Cytochrome b-c1 complex subunit 7 presents a binder with a mixed chemical problem. The site is a largely helical surface where aromatic and aliphatic side chains lie right beside aspartates, lysines and an arginine. Covering the greasy groups is generally favorable, but a charge that loses its water needs a polar partner in return.

Target sequence: MALLRLGNRLWLNFCKSYQASVVSSLNQYGLKYDDIKVEDEDYQKALSRMSPEELQLRARRFKRAFDIDVKRKYLPEDLQKLQQPLEPYATKLIDDAKERRIEREILNTYN

The starting binder is an antibody Fv: VH: EVQLQQSGTVLARPGASVKMSCEASGYNSTFYQMHWVKQRPGQGLEWIGAIFPEFGLISYIQKFKGKAKLTAVTSTTSVYMELSSLTNEDSAVYYCTLHPESGAMQYWGQGTLVTVSA VL: EIVLTQSPVTLSVTPGDSVSLSCRASRDVEQFLHWFQQTSHESPRLLIKYASESASGIPSRFSGSGSGTDFTLSINSVETEDFGMYFCQQTDYEEYTFGGGTKLEIK

Predicted starting complex, target first:
């Protein structure tokens, strides 16, 4: 009983620590979680449906992340606190693209 | 010892596309940037863009948006650049250069010569 | 875009001379200025990073100085292997740029 509860606590603490580490890294580079997702077929389709303005903002975030590493300085602490790295901007478009692809694949099997 | 090996010389027609490669060996960190630089004969150096594989990020100079396409294989240190709609102005040597974590363009490939002729 | 103006365009010297190459930025780039050497038909070679830090394996006869807009690469006692092109590069602003180069040639 106590050992099983301790094992679950250690696992949950590891998961929280890992998530906090990812958020910290994203804040240091001014990135969003949706920026670093694997750009598979569905993601590429999602990007094609984004507004020019949002694509430009994404490109500026990427450029800033490159520059942060070159300049050997993380994003200033006050700006890091303003980041919302887990706020999605592509997730719904990716999910929609995935649903359309799966529906198309199913319909093609009836021919 | 870090070495960058680029793919061989390309002869192409106007309007075609070319894809060239850059493979790093001996670099034991996953945290680096790979940059691409153009040099026409007797000319200076022109930065094209970069890929940051750890984060999957890509950035281009405005002039090369739509002209160049950078990709990486996630499980390797191989990076590719594709140039499309080739013209005579694309005839140049193209270098890949590895930017170590918090460094400068320390390691350079031997260059890939692209020649575009009718 | 930040323009880097290198001078002189060509510098003719005798082995053993000491020389200085200039790079002037169109705006303040702090210390984010790097120097490269390119000898005949070879890839560029990083000499100096961040204005004054020597890259790994670079002979001590190469040194860099400056900050902001005015930068200098100095070569004490030029050797025959040093002849070639020298480029500065800024990495302070968005689209990294290189200078037009200085050719160091034998007199």
């Amino acid at each position: 009983m106590a050992l099983l509860r301790l094992g679950n606590r250690l696992w949950l603490n590891f998961c929280k620590s890992y998530q906090a580490s990812v958020v910290s890294s994203l804040n240091q580079y001014g990135l969003k979680y949706d920026d670093i997702k694997v750009e598979d077929e569905d993601y590429q389709k999602a990007l094609s449906r984004m507004s020019p303005e949002e694509l430009q903002l994404r490109a500026r975030r990427f450029k800033r992340a490159f520059d942060i590493d070159v300049k050997r300085k993380y994003l200033p602490e006050d700006l890091q606190k303003l980041q919302q790295p887990l706020e999605p901007y592509a997730t719904k478009l990716i999910d929609d693209a995935k649903e359309r692809r799966i529906e198309r694949e199913i319909l093609n099997t009836y021919n | 010892e870090v070495q960058l090996q680029q793919s061989g010389t390309v002869l192409a027609r106007p309007g075609a596309s070319v894809k060239m490669s850059c493979e790093a060996s001996g670099y034991n960190s996953t945290f680096y940037q790979m940059h691409w630089v153009k040099q026409r004969p007797g000319q200076g150096l022109e930065w094209i863009g970069a890929i940051f594989p750890e984060f999957g990020l890509i950035s281009y100079i405005q002039k090369f948006k739509g002209k160049a396409k950078l990709t990486a294989v996630t499980s390797t240190t191989s990076v590719y650049m594709e140039l499309s709609s080739l013209t005579n102005e694309d005839s140049a040597v193209y270098y890949c250069t590895l930017h170590p974590e918090s460094g400068a363009m320390q390691y350079w490939g031997q260059g890939t010569l692209v020649t575009v002729s009718a | 875009e930040i323009v880097l103006t290198q001078s002189p365009v060509t510098l003719s010297v005798t082995p053993g001379d000491s020389v200085s190459l200039s790079c002037r930025a169109s705006r303040d780039v702090e210390q984010f200025l790097h120097w490269f050497q390119q000898t005949s038909h070879e890839s560029p070679r990083l000499l100096i990073k961040y204005a004054s830090e020597s890259a790994s394996g670079i002979p001590s006869r190469f040194s860099g100085s400056g900050s902001g807009t005015d930068f200098t690469l100095s070569i004490n006692s030029v050797e025959t292997e040093d002849f070639g092109m020298y480029f500065c590069q800024q990495t302070d602003y968005e689209e990294y740029t290189f200078g037009g180069g200085t050719k160091l040639e034998i007199k």

All the complexes here are modelled, and every binding outcome is a prediction from those models, not a measurement. Binder residues carry a VH or VL label, and unlabelled residues belong to the target. Numbering runs sequentially along each chain and follows no antibody scheme.

In the starting model, CDR-H2 covers the target's Tyr29, Leu31, Ile36, Phe62 and Phe66, while VL meets Lys63 and the stretch from Val70 to Arg72. Each variant is built from, and compared with, the best design so far, called the incumbent.

Q: What does VH Gly56→Arg do in CDR-H2?

A: Predicted affinity is higher, and the variant becomes the incumbent. The glycine only grazes the target's Glu39, whereas arginine donates a hydrogen bond to the backbone of Ile36 and lies against Val38. Its long side chain probably helps by extending the interface to groups that glycine cannot reach.

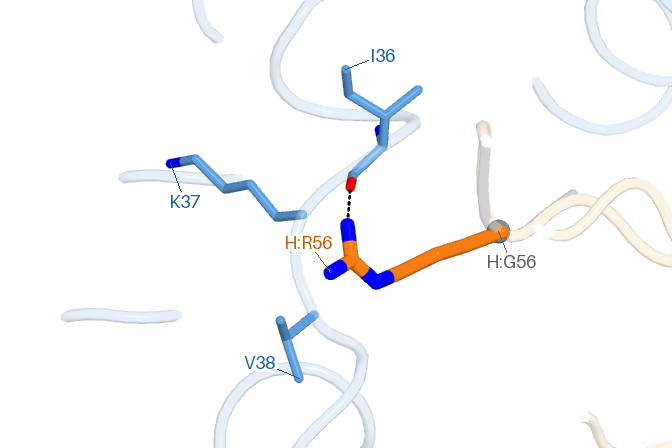
VH Gly56→Arg beside target Ile36, Lys37 and Val38, with the old residue in gray, the new one in orange and the target's residues in blue. Dashes in these pictures mark polar contacts in a single prediction; only those that persist from model to model count as bonds in the text.

Q: How does VH Leu57→Gly fare, one position along?

A: It brings a large predicted loss, so leucine stays. In the incumbent, that leucine nestles among the target's Leu31, Phe62 and Phe66. With glycine, the model cannot place the binder reliably. Removing the side chain presumably leaves this hydrophobic patch unfilled, and may also loosen the loop.

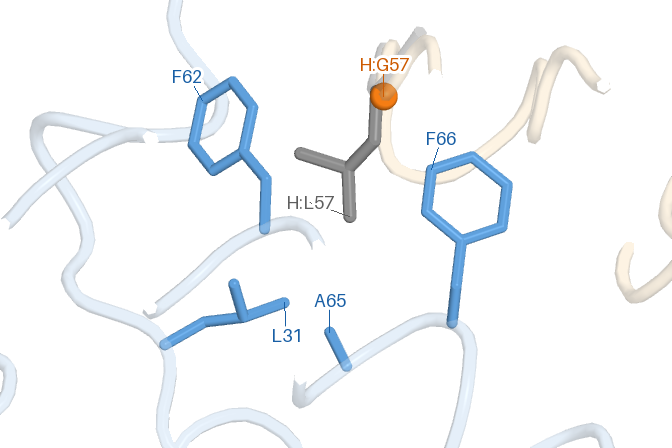
VH Leu57→Gly, laid onto the incumbent's pose, with target Leu31, Phe62, Ala65 and Phe66.

Q: What comes of VH Gln33→Leu/VL Glu94→Gly, in CDR-H1 and CDR-L3?

A: The pair is far less likely to bind, by the model, and is dropped. VH Gln33 rests on the target's Phe66 and hydrogen bonds to its backbone and to Asp69, while VL Glu94 only brushes Lys63 in this incumbent. The variant yields no dependable pose. Leucine's side chain cannot form glutamine's hydrogen bonds, a plausible cause, but the effects of the two mutations cannot be separated.

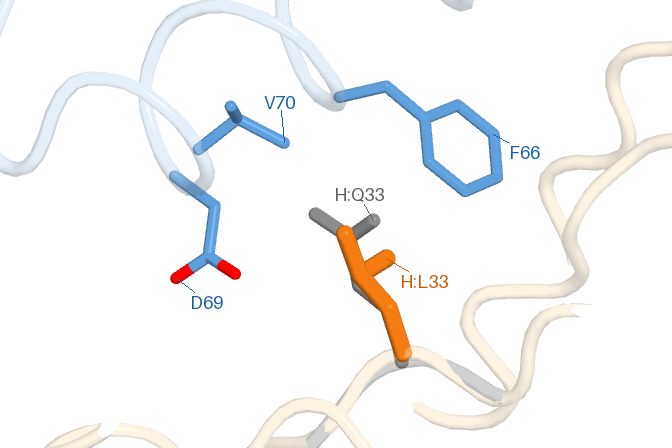
VH Gln33→Leu, laid onto the incumbent's pose, near target Phe66, Asp69 and Val70.

Q: And VH Phe52→His/VH Arg56→Leu, both in CDR-H2?

A: This variant is predicted to bind much worse, and neither mutation is kept. VH Phe52 leans on the target's Phe66 and Asp69, but histidine finds no stable partner. Leucine gives up arginine's hold on Ile36 and Val38 and merely skims Glu39 and Gln44. The binder shifts, and VH Phe55 leaves Tyr29 and Leu31. Either the smaller, more polar ring or the missing backbone hydrogen bond could unsettle the loop.

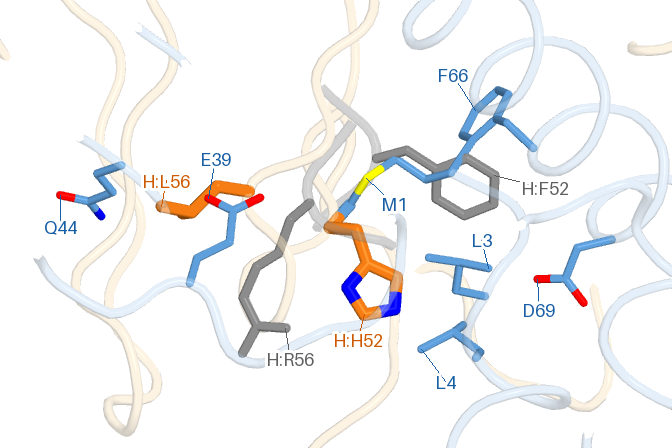
VH Phe52→His/VH Arg56→Leu, with target residues including Glu39, Gln44, Phe66 and Asp69.

Q: What happens when VH Glu101→Lys reverses a charge in CDR-H3?

A: The predicted effect is positive, and the lysine joins VH Arg56 in the incumbent. Neither residue makes much direct contact: glutamate lightly meets the target's Arg72, and lysine hovers by Tyr29, Asp69 and Tyr74.

The larger changes are around it. VH Ser102 moves its backbone hydrogen bond from Arg72 to Asp69 and settles against Arg72, while VH Gln33 releases Asp69. VL Tyr96 gains a hydrogen bond to Lys63, and VL Lys49 no longer sits close to the similarly charged Arg72. The gain may come from this reorganization, together with a positive charge near Asp69.

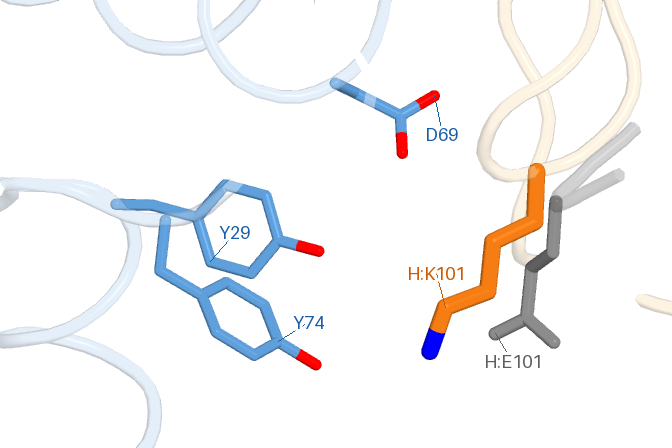
VH Glu101→Lys with target Tyr29, Asp69 and Tyr74.

Q: How does the site respond to VH Gln33→Glu?

A: Predicted affinity is much lower, and glutamine is retained. Glutamate has nearly the same shape and still touches the target's Phe66, but it lacks the amide that donates a hydrogen bond to that backbone. It also sets a negative charge beside Asp69, so repulsion likely adds to the cost. Farther away, VL Glu94 loses its backbone hydrogen bond to Lys63, and VL Tyr96 its bonds to Lys63 and Asp67.

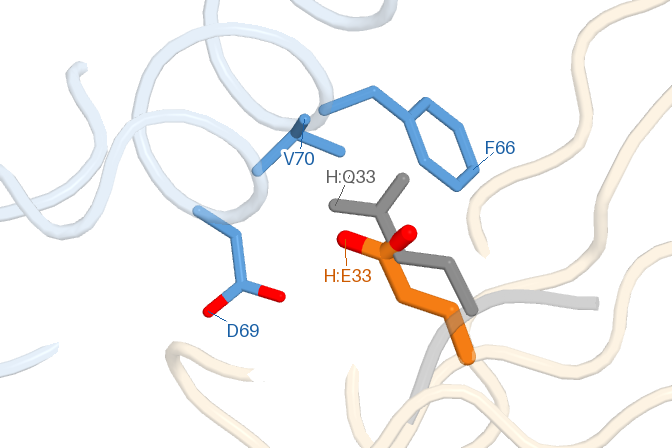
VH Gln33→Glu next to target Phe66, Asp69 and Val70.

Q: What about VL Thr91→Gly in CDR-L3?

A: The result is a predicted loss, leaving the incumbent unchanged. Threonine presses against the target's Val70, while glycine makes only glancing contact with Asp67, Val70 and Lys71. VH Gln33 regains its bond to Asp69, but the CDR-L3 hydrogen bonds to Lys63 and Asp67 disappear. A side chain here seems both to cover Val70 and to steady its own loop.

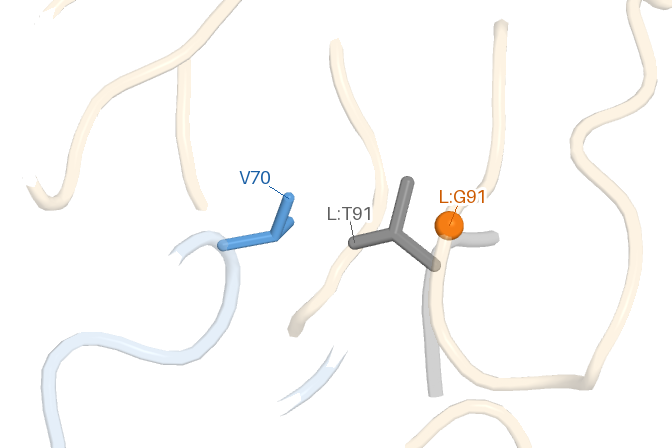
VL Thr91→Gly beside target Val70.

Q: Where does VH Arg56→Gly/VH Leu57→Phe lead?

A: To a large predicted loss, and the pair is set aside. Glycine surrenders the contacts with the target's Ile36 and Val38. Phenylalanine lies against Ala59, Arg60 and Lys63, away from the patch that leucine fills. In the shifted pose, VH Phe55 finds Phe62 and VL Glu30 forms a salt bridge with Lys73, but VH contacts with Tyr29 and Phe66 are lost. The ring may be too bulky for leucine's place, although this variant does not isolate it.

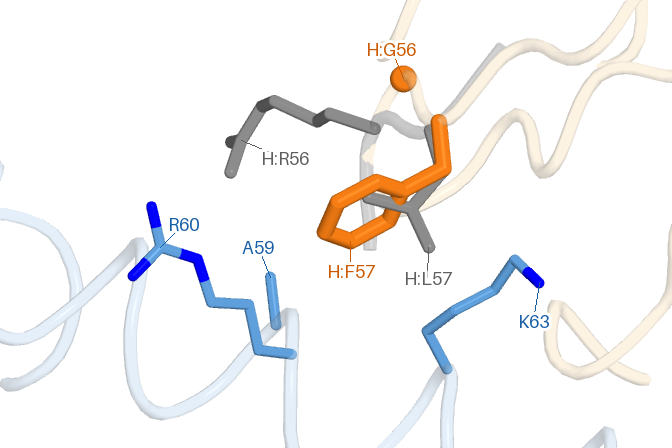
VH Arg56→Gly/VH Leu57→Phe, with the old binder laid onto the new pose, near target Ala59, Arg60 and Lys63.

Q: What is the effect of VH Phe55→Leu in CDR-H2?

A: It is strongly negative in the prediction, so phenylalanine remains. The ring spans the target's Tyr29, Leu31 and Ile36, whereas leucine reaches only Leu31. A restored bond from VH Gln33 to Asp69 does not compensate. Being hydrophobic is apparently not enough here, and the breadth of the ring seems to matter.

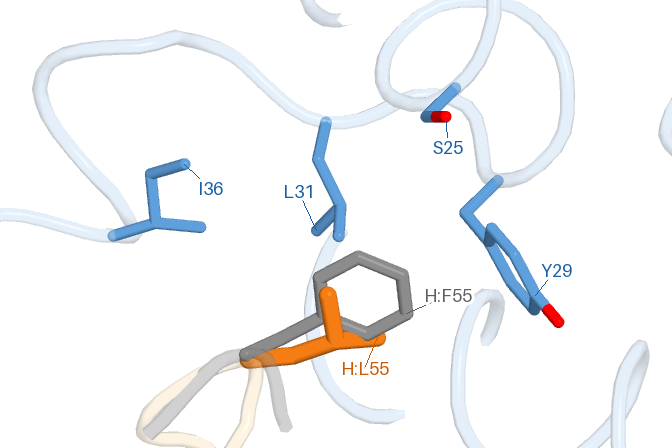
VH Phe55→Leu with target Ser25, Tyr29, Leu31 and Ile36.

Q: How does VH Leu57→Met compare?

A: It is predicted to bind far worse and is not carried forward. Methionine keeps the target's Phe62 and Phe66 but trades Leu31 for Ala65. VH Gln33 switches its hydrogen bond from the Phe66 backbone to Asp69, VL Thr91 leaves Val70, and VL Glu94 exchanges its backbone bond to Lys63 for a salt bridge. A flexible, unbranched chain may seat less precisely than leucine, with consequences across the interface.

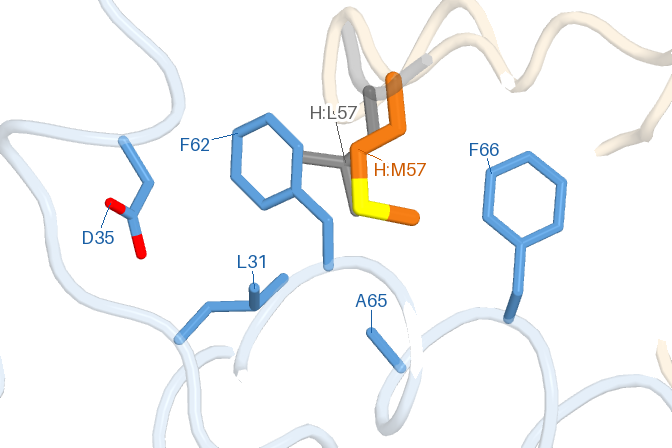
VH Leu57→Met among target Leu31, Asp35, Phe62, Ala65 and Phe66.

Q: And VH Leu57→Trp at the same position?

A: By the model, binding is much less likely, and the incumbent stands. Tryptophan lies on the target's Arg60 and Lys63 instead of Leu31, Phe62 and Phe66. The binder moves, taking VH Phe55 to Phe62, losing VH contacts with Phe66 and Asp69, and bringing VL Lys49 close to Arg72. The resemblance to the variant carrying VH Phe57 suggests that large rings do not fit this patch.

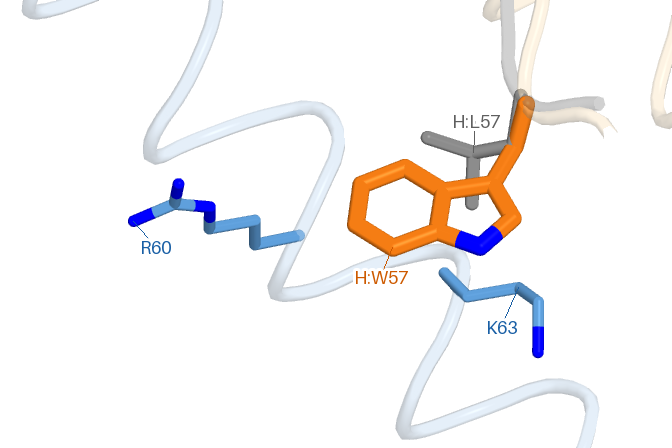
VH Leu57→Trp, with the old binder laid onto the new pose, beside target Arg60 and Lys63.

Q: What does VH Ile51→Phe do in CDR-H2?

A: Predicted affinity is lower, so isoleucine is kept. Both residues have only marginal contact with the target's Phe66, so their direct contacts do not explain the result. VH Gln33 gains a bond to Asp69 while CDR-L3 loses its bonds to Lys63 and Asp67, which may reflect an indirect effect of the added bulk.

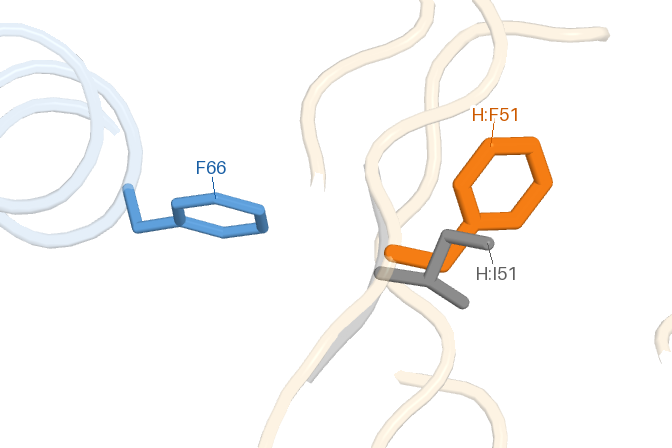
VH Ile51→Phe near target Phe66.

Q: What follows from VH Leu57→Ile/VL Thr91→Val?

A: A predicted gain, and both mutations enter the incumbent. Isoleucine meets the target's Leu31, Phe62 and Phe66 just as leucine does, and valine keeps threonine's contact with Val70. VH Lys101 also gains a hydrogen bond to Tyr74. Isoleucine preserves a compact, branched shape, and valine replaces a hydroxyl with a methyl beside a nonpolar partner. Either could improve the fit, and neither can be credited alone.

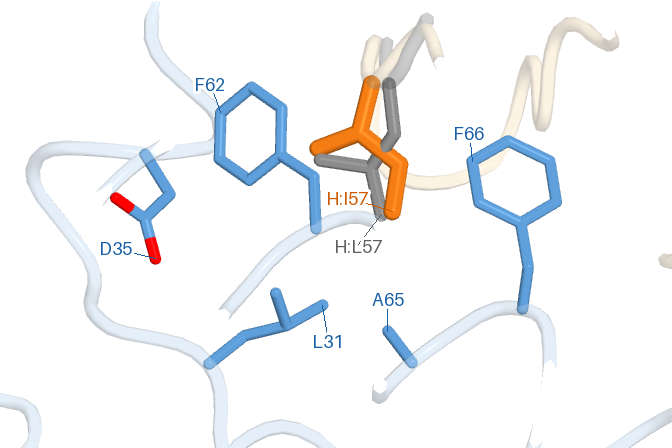
VH Leu57→Ile among target Leu31, Asp35, Phe62, Ala65 and Phe66.

Q: How does VL Tyr96→Lys play out in CDR-L3?

A: The variant is predicted to bind worse, and tyrosine stays. Tyrosine lies against the target's Lys63, Asp67 and Val70 and hydrogen bonds to Lys63 and Asp67. Lysine scarcely reaches Val70 and forms no salt bridge with Asp67. VH Trp47 loses Lys63, VH Gln33 swaps the Phe66 backbone for Asp69, and VL Glu94 trades its backbone bond to Lys63 for a salt bridge. A ring with a hydroxyl probably suits this mixed spot better than a flexible positive charge.

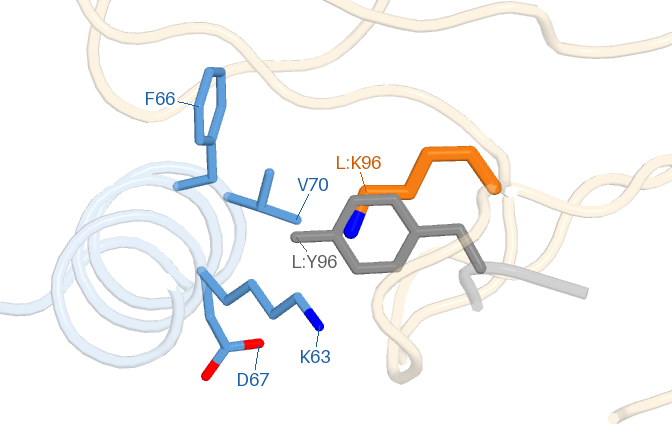
VL Tyr96→Lys with target Lys63, Phe66, Asp67 and Val70.

Q: What about VH Phe52→Tyr/VH Ser102→Pro, in CDR-H2 and CDR-H3?

A: Predicted affinity falls sharply, and neither mutation is adopted. Tyrosine keeps the target's Phe66 but loses Asp69. Serine hydrogen bonds to Asp69 through both backbone and side chain and rests on Arg72, while proline holds no lasting contact. VH Gln33 and VH Lys101 take up Asp69, but VH contacts with Tyr29, Ile36 and the Phe66 backbone go. Proline lacks both a backbone NH and a hydroxyl, making it a reasonable suspect, though the tyrosine may contribute too.

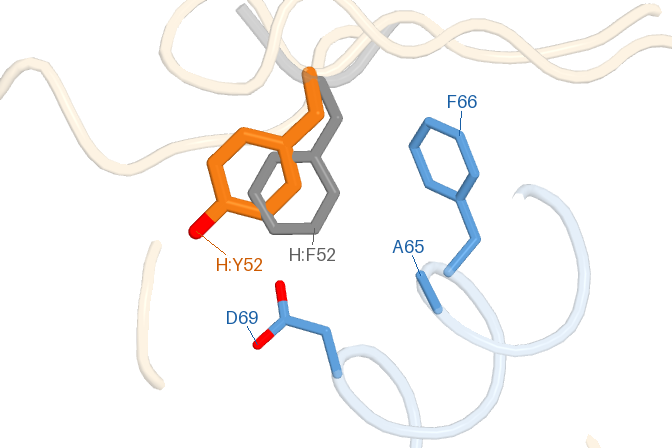
VH Phe52→Tyr beside target Ala65, Phe66 and Asp69.

The best design overall carries VH Gly56→Arg/VH Leu57→Ile/VH Glu101→Lys/VL Thr91→Val. It is predicted to bind far better than the start, and its interface is modelled with confidence.

Final sequence: VH: EVQLQQSGTVLARPGASVKMSCEASGYNSTFYQMHWVKQRPGQGLEWIGAIFPEFRIISYIQKFKGKAKLTAVTSTTSVYMELSSLTNEDSAVYYCTLHPKSGAMQYWGQGTLVTVSA VL: EIVLTQSPVTLSVTPGDSVSLSCRASRDVEQFLHWFQQTSHESPRLLIKYASESASGIPSRFSGSGSGTDFTLSINSVETEDFGMYFCQQVDYEEYTFGGGTKLEIK

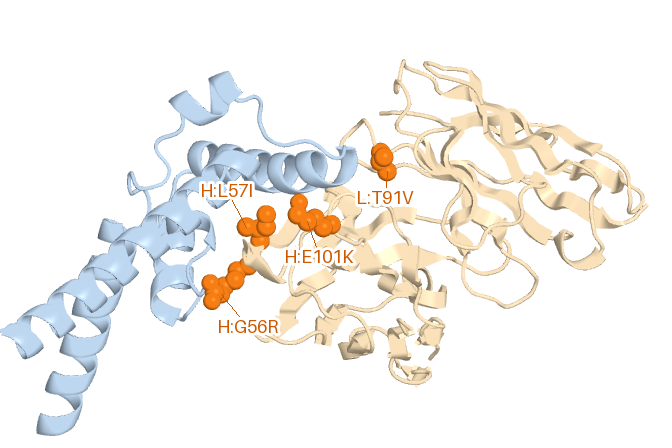
The final complex, with the target in pale blue, the binder in pale orange and the side chains that differ from the start as orange spheres.

Against this target, the predictions favor a closely fitted hydrophobic CDR-H2. That means a branched aliphatic residue, isoleucine or leucine, at VH 57 against Leu31, Phe62 and Phe66, and a broad ring at VH 55 across Tyr29, Leu31 and Ile36. Between them, arginine at VH 56 reaches the Ile36 backbone. VH Phe52 on Phe66 also looks worth keeping, although it is only changed alongside other mutations.

Around the target's charges, the models prefer well-placed hydrogen bonds: an amide at VH 33 for the Phe66 backbone, serine at VH 102 for Asp69, and tyrosine at VL 96 for Lys63 and Asp67. Lysine is favored over glutamate at VH 101. A small branched side chain at VL 91 covers Val70, and the unchanged VL Asp92 and VL Glu53 pair with Lys71 and Arg72.

The predictions disfavor glycine at VH 57 or VL 91, methionine or a large ring at VH 57, leucine at VH 55, phenylalanine at VH 51, lysine at VL 96, and an acid at VH 33 beside Asp69. On this surface, they reward side chains that match their partners in shape as well as in polarity.